Interviewer: What is the target?

Designer: A NimA-like, FMN-containing flavoprotein from Actinomycetes, in the pyridoxamine 5'-phosphate oxidase superfamily. Its partner here is a 94-residue minibinder. All structures are computer models, and every binding outcome is a prediction drawn from them.

Interviewer: The target sequence is MTTTPLSPTDRSRVRRHRDRQREDRAELHAVLDEALVAHLGRVVDGEPVVLPTLHARVGEVLYLHGSSGAASLRGDEPVCVTVTVLDGLVYARRWFTQSANYRSAVVRGRARRVTDTGEVLGALRALVTRVAPGQEDHAEPPSRRELAATAVIAVDLAEASVKARSGPPGDAEAVAAGDHRWAGVVGLATRVTGVTTCPALPADTPVPAHVPTG

The starting binder is NSYSLQDGLLIIEFPDINSRLAAYIEGKDKLMILYFADGSSDANYEKEIPKDDKEAQLKALKEIEEEQGVKFEDKGEIVKLLEELVKEWDKENQ

Here is the predicted structure of the unmutated complex.
Amino acid sequence: MTTTPLSPTDRSRVRRHRDRQREDRAELHAVLDEALVAHLGRVVDGEPVVLPTLHARVGEVLYLHGSSGAASLRGDEPVCVTVTVLDGLVYARRWFTQSANYRSAVVRGRARRVTDTGEVLGALRALVTRVAPGQEDHAEPPSRRELAATAVIAVDLAEASVKARSGPPGDAEAVAAGDHRWAGVVGLATRVTGVTTCPALPADTPVPAHVPTG
Amino acid sequence: NSYSLQDGLLIIEFPDINSRLAAYIEGKDKLMILYFADGSSDANYEKEIPKDDKEAQLKALKEIEEEQGVKFEDKGEIVKLLEELVKEWDKENQ
Repeated sequence: MTTTPLSPTDRSRVRRHRDRQREDRAELHAVLDEALVAHLGRVVDGEPVVLPTLHARVGEVLYLHGSSGAASLRGDEPVCVTVTVLDGLVYARRWFTQSANYRSAVVRGRARRVTDTGEVLGALRALVTRVAPGQEDHAEPPSRRELAATAVIAVDLAEASVKARSGPPGDAEAVAAGDHRWAGVVGLATRVTGVTTCPALPADTPVPAHVPTG
Repeated sequence: NSYSLQDGLLIIEFPDINSRLAAYIEGKDKLMILYFADGSSDANYEKEIPKDDKEAQLKALKEIEEEQGVKFEDKGEIVKLLEELVKEWDKENQ
């Protein structure tokens, strides 16, 4: 998709900048919603710690499940959350111009430990939907004991950035100077490779329709 | 500290020590009291007591303090929240 058309006569940049800000937030949402893994950055005893974690966005709030280290956050702690979707490998002509095609987001904020049970339930539902779409209506909701054991951290999306790259290698000018070496883009995507039924169930247990099969 | 009391579940967060106290009514007349230390999802303390027994509630809080090496700032306030949980449960379940 070519995103910046050459228009020598009409650049309504003021209007497009305002529209682009809303589209940029929509791009933030899209990357957060597509990425399968988030990385939570924090400072523990003066040292950086970065751990993979489950995440889900609900509106302008990013929820993190406490299963991988978010549970040890003490509230009002500065954190940084990143997500990345890798779209392609860029094979450039020069080492200096090598790159990747990707979409990434960096969310900065302060952790808020969620106490309100309704908010916890909403976050848990969003987390299930995020990891296993459709399973939120197929699986059993949490019991009171499970809710009591659940820690959820919220981070506001007010301070976030999106960085992305798409398109061909950045060194196409080398062709005019005689460099005809192959250069291009190898596209990447995450795909479903198969479905394995839980071994505790009969092998012929029907797979529900909401489960992706590839 | 913060707390939530909704749908028969009381949660009290202790952010300074990354711990939480939880309580809910089991069956008709039992109060479950749970404590989760240091972000754990496995209860470090779990006890079933009669739901209307204030002395048992205070005893459970003291047992948590002793076993977990913590000190609750205001056990009286925690007991008041437990009593509120029981009152709301009884109202909804007659």

Where do they meet?

Designer: The binder's sheet lies against the target's Arg113 to Leu121 stretch, the helix carrying Arg144, Arg145 and Ala148, and a loop around Ala71 and Arg74. The site mixes arginines with small residues. Each trial is compared with the template, the best design so far.

Interviewer: What happens with p.Asn18Glu/p.Glu46Ala in the binder?

Designer: It is predicted to bind worse. Binder Asn18 hydrogen-bonds to target Arg113 and the Ala71 backbone, while binder Glu46 forms a salt bridge with target Arg145. The variant cannot be placed reliably, so either edit could be responsible.

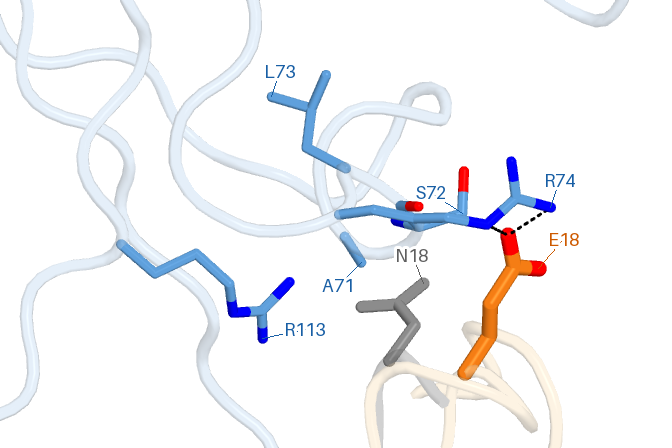
Binder p.Asn18Glu near target Ala71, Arg74 and Arg113, with the old side chain gray, the new one orange and target residues blue. Dashes in these pictures mark polar contacts in a single prediction; a bond that most other predictions lack is treated as absent in the text.

Interviewer: And p.Tyr24Phe/p.Leu34Ser?

Designer: That comes out behind in the prediction. Binder Tyr24 rests against target Arg144 and Arg145, and binder Leu34 against Arg145. Losing a hydroxyl and a nonpolar side chain may weaken this cover, but the variant's position is uncertain.

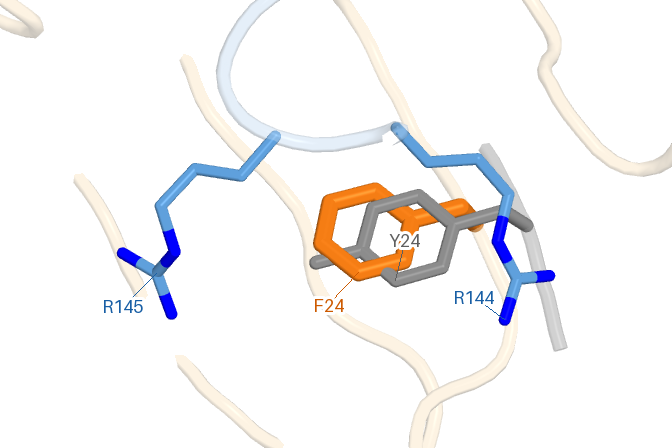
Binder p.Tyr24Phe beside target Arg144 and Arg145.

Interviewer: What about p.Asp7Tyr/p.Gly39Asn?

Designer: Predicted binding is improved. Binder Tyr7 keeps the backbone hydrogen bond to target Arg144 and adds contact with Thr117, Gly118 and Leu121. Where binder Gly39 only grazes target Ala71, Asn39 hydrogen-bonds to that backbone and to Arg113, and touches Ala151. Both loop edits may help, despite some contacts lost elsewhere, and both enter the template.

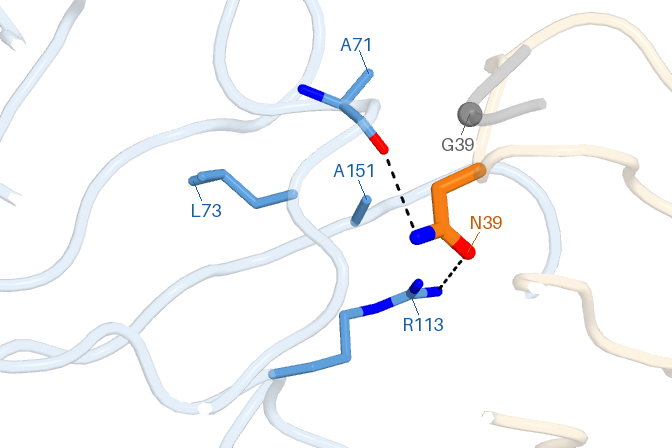
Binder p.Gly39Asn among target Ala71, Leu73, Arg113 and Ala151.

Interviewer: How does p.Tyr7Thr/p.Phe36Ile fare?

Designer: It falls far behind in the prediction, with no dependable placement. The template's Tyr7 covers target Thr117, Gly118 and Leu121, and its Phe36 covers Ala148 and Ala149. Smaller, branched side chains probably reach these surfaces poorly.

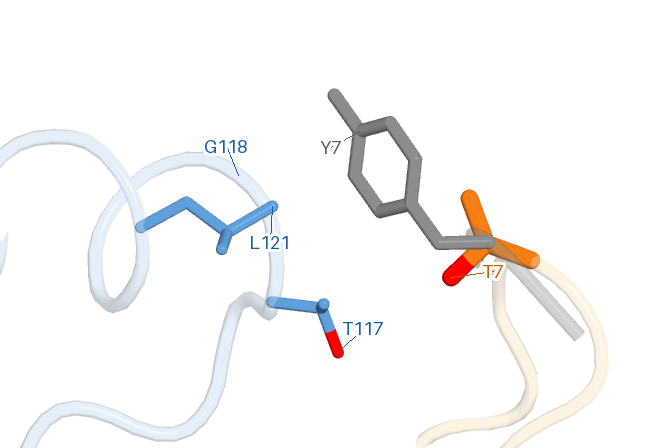
Binder p.Tyr7Thr near target Thr117, Gly118 and Leu121.

Interviewer: And p.Tyr3Trp/p.Leu9Ala?

Designer: This pair is predicted to impair binding greatly. Binder Tyr3 hardly meets target Thr115, whereas binder Leu9 nestles against Leu147 and Ala148. Lost nonpolar contact is plausible, but the model settles on no clear arrangement, and tryptophan could also interfere.

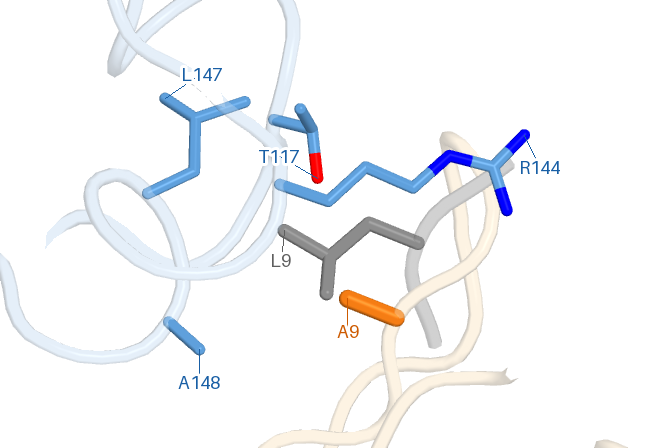
Binder p.Leu9Ala near target Arg144, Leu147 and Ala148.

Interviewer: What does p.Asp16Glu/p.Lys28Asp/p.Glu88Ala do?

Designer: It comes out ahead in the prediction, and all three edits are carried forward. None of these binder positions holds a steady contact beforehand. Afterwards Glu16 just brushes target Arg74, and binder Ser41 gains contact with Ala149. The contacts leave the improvement largely unexplained.

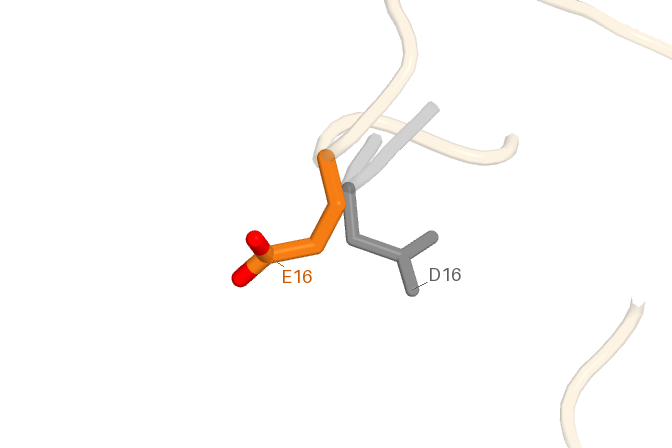
Binder p.Asp16Glu, with no target residue close enough to be drawn.

Interviewer: What of p.Tyr3His/p.Ile11Arg/p.Glu46Met?

Designer: Predicted binding is essentially unchanged, so the template stays. Binder Ile11 has only glancing contacts, whereas Arg11 hydrogen-bonds to the target backbone at Val114, Thr115, Leu147 and Thr150. Binder Met46 still touches target Arg145 but cannot form the salt bridge, and His3 stays as peripheral as Tyr3. Gains and losses may cancel.

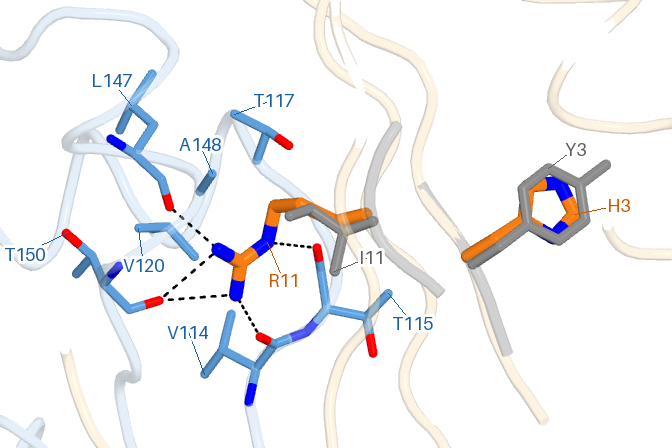
Binder p.Ile11Arg and p.Tyr3His near target Val114, Thr115, Leu147 and Thr150.

Interviewer: And p.Glu13Met/p.Ala37Pro?

Designer: This variant is predicted to bind better and becomes the template. Binder Met13 lies against target Arg113 and Thr115 as Glu13 does, without the salt bridge. Binder position 37 has no steady contact either way. The backbones of binder Pro15 and Glu16 now hydrogen-bond to target Arg74, and binder Ile11 meets Ala148. Methionine may suit arginine's nonpolar stem, or proline may stiffen the binder.

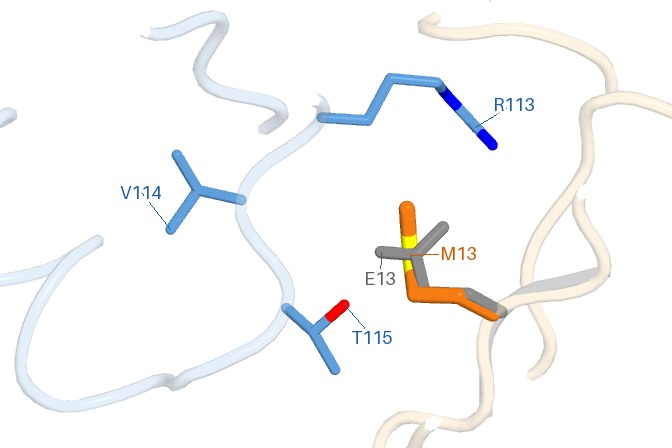
Binder p.Glu13Met beside target Arg113, Val114 and Thr115.

Interviewer: How about p.Tyr7Ala/p.Leu34Met/p.Asp38Pro?

Designer: Predicted binding is sharply reduced, and the binder's placement becomes doubtful. Alanine removes the ring lying over target Gly118 and Leu121, and methionine alters the side chain against Arg145. Proline could distort the loop where binder Asp38 touches target Ser72 and hydrogen-bonds through its backbone to Arg113. Their effects cannot be separated.

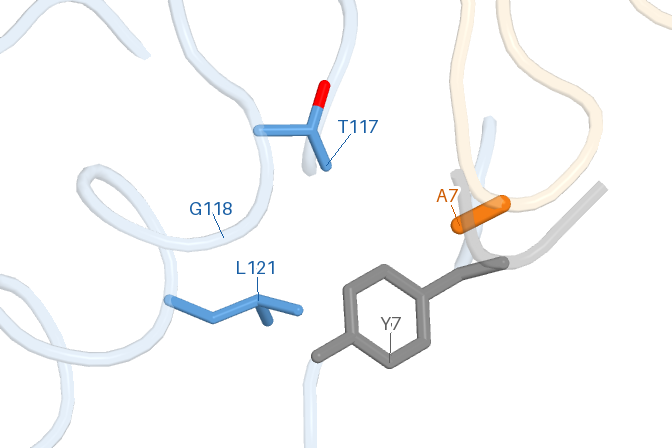
Binder p.Tyr7Ala near target Thr117, Gly118 and Leu121.

Interviewer: What happens with p.Asn18Leu/p.Phe36Leu?

Designer: It is predicted to bind much worse. Binder Leu18 touches target Ser72 and Arg74 but lacks asparagine's hydrogen bond to Arg113. Binder Leu36 keeps target Ala149 and loses Ala148. The backbone bonds to Arg74 also go, and a new salt bridge from binder Asp38 to Arg113 apparently cannot compensate.

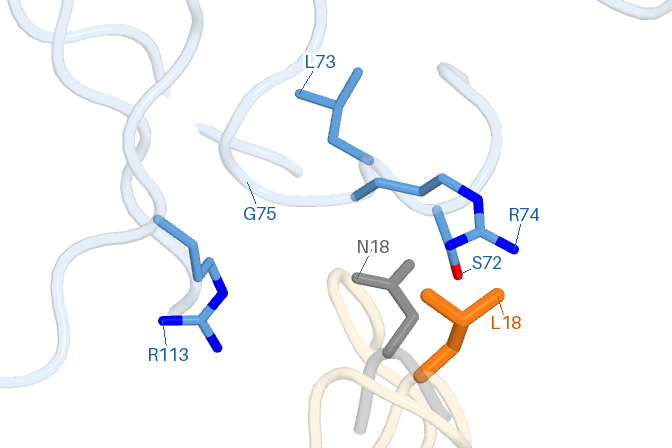
Binder p.Asn18Leu near target Ser72, Arg74 and Arg113.

Interviewer: And p.Ser2Trp/p.Ile11Val?

Designer: These edits are predicted to impair binding. Binder Ser2 hydrogen-bonds to target Thr115, while Trp2 finds no lasting partner. The shorter binder Val11 loses target Ala148 and only skims Thr117. Either loss could matter.

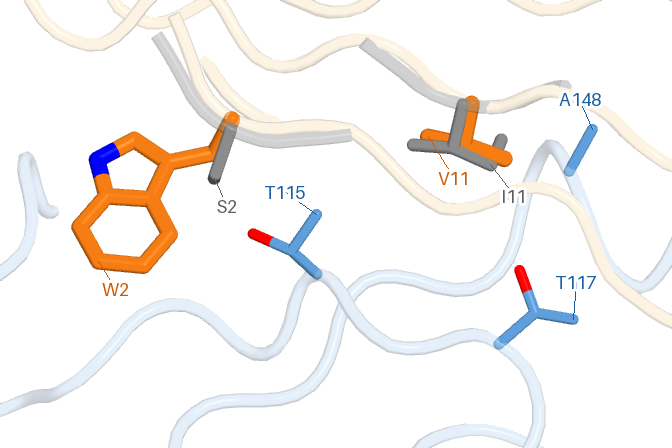
Binder p.Ile11Val and p.Ser2Trp near target Thr115, Thr117 and Ala148.

Interviewer: What about p.Ser4Lys/p.Phe14Val?

Designer: It comes out well behind in the prediction. Binder Ser4 hydrogen-bonds to both the side chain and backbone of target Thr117. Lys4 still touches Thr115 and Asp116 but loses those bonds, and binder Ser2 lets go of Thr115. A small hydroxyl seems to fit here, although Val14, which gives up a faint contact with target Arg113, might also disturb the binder's fold.

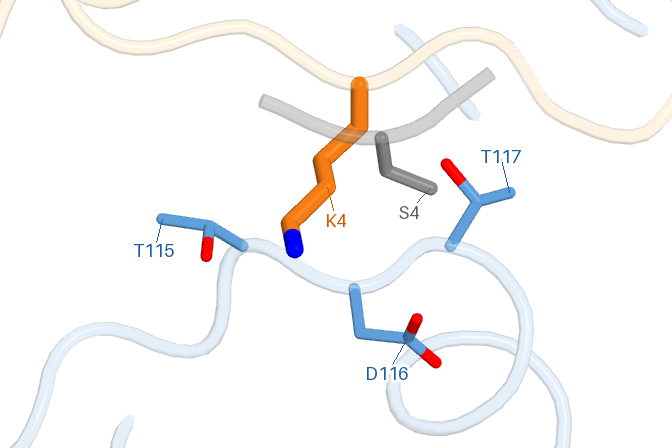
Binder p.Ser4Lys beside target Thr115, Asp116 and Thr117.

Interviewer: How does p.Tyr7Gln/p.Ser41Gln do?

Designer: Predicted binding drops steeply. Binder Gln7 retains the backbone bond to target Arg144 but loses Thr117, Gly118 and Leu121. Binder Gln41 stays against target Ala149 and adds a hydrogen bond to His65, while the backbone bonds to Arg74 disappear. This suggests the ring at position 7 matters, though the edit is not isolated.

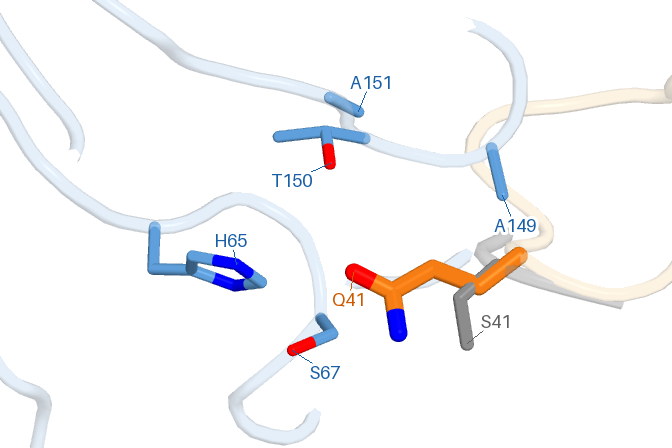
Binder p.Ser41Gln near target His65, Ser67 and Ala149.

Interviewer: And p.Ala22Ser/p.Tyr24Phe/p.Ser40Arg?

Designer: The variant is predicted to bind far worse. All three binder positions keep their target partners: Ala148 for 22, Arg144 and Arg145 for 24, and marginally Ala71 and Ala149 for 40. Elsewhere, binder Ile11, Met13 and Pro15 lose contacts, while Glu26 gains a salt bridge to target Arg145. The contacts do not readily explain so large a drop.

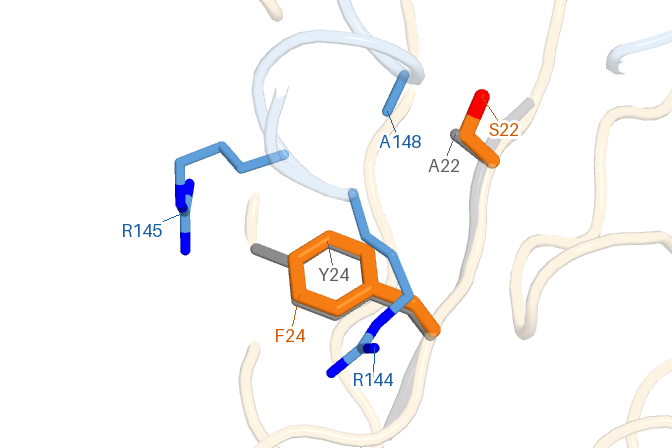
Binder p.Tyr24Phe and p.Ala22Ser near target Arg144, Arg145 and Ala148.

Interviewer: What does p.Asn18Asp/p.Phe36Lys do?

Designer: Predicted binding is greatly reduced, and no trustworthy complex emerges. The template's Asn18 touches target Arg74 and hydrogen-bonds to Arg113. Aspartate might seem suited to those arginines, but it comes with a lysine replacing the ring over target Ala148 and Ala149, where a charge is probably unwelcome.

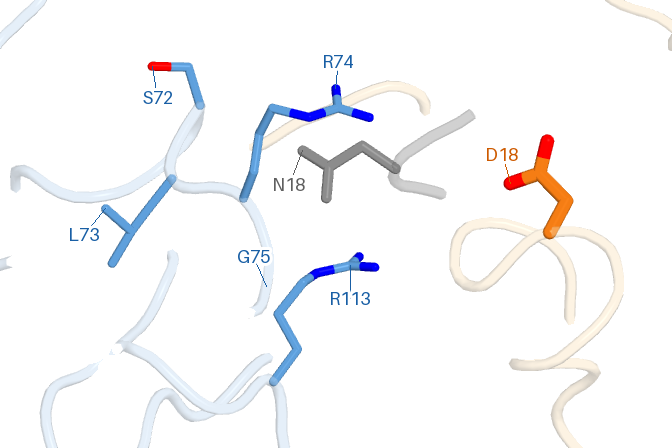
Binder p.Asn18Asp, laid onto the template's pose, near target Ser72, Arg74 and Arg113.

Interviewer: Which design is best overall?

Designer: The template carrying p.Asp7Tyr/p.Glu13Met/p.Asp16Glu/p.Lys28Asp/p.Ala37Pro/p.Gly39Asn/p.Glu88Ala. It is predicted to bind far better than the starting binder, with a confidently modelled interface.

Its sequence is NSYSLQYGLLIIMFPEINSRLAAYIEGDDKLMILYFPDNSSDANYEKEIPKDDKEAQLKALKEIEEEQGVKFEDKGEIVKLLEELVKAWDKENQ

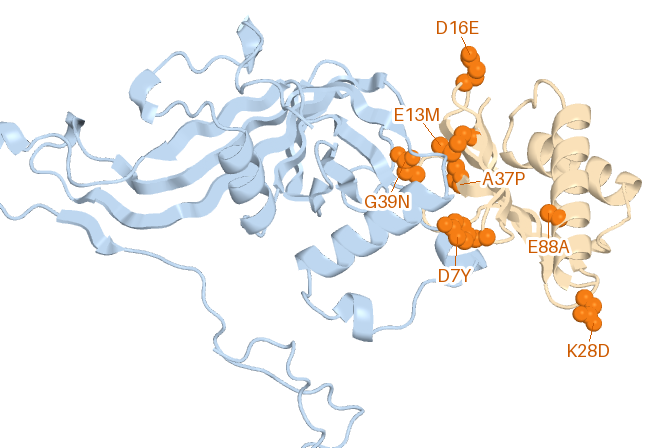
The whole final complex, with the target pale blue, the binder pale orange and side chains that differ from the start as orange spheres.

Interviewer: So what does this target want from a binder?

Designer: Every trial combines edits, so the lessons for single positions are inferences. The predictions favor nonpolar cover for the target's small residues: binder Tyr7 over Gly118 and Leu121, with Leu9, Ile11 and Phe36 around Ala148. Binder Tyr24 and Leu34 lie along target Arg145, and Met13 along Arg113. They also favor compact polar side chains where hydrogen bonds are available: binder Ser2 and Ser4 at target Thr115 and Thr117, Asn18 at Arg113, and Asn39 between Arg113 and the Ala71 loop.

They disfavor designs that shrink binder positions 7, 9 or 36, enlarge the serines at 2 and 4, or replace Asn18. Despite the site's arginines, salt bridges do not reliably improve predicted binding, so the predictions favor close fit over charge matching alone.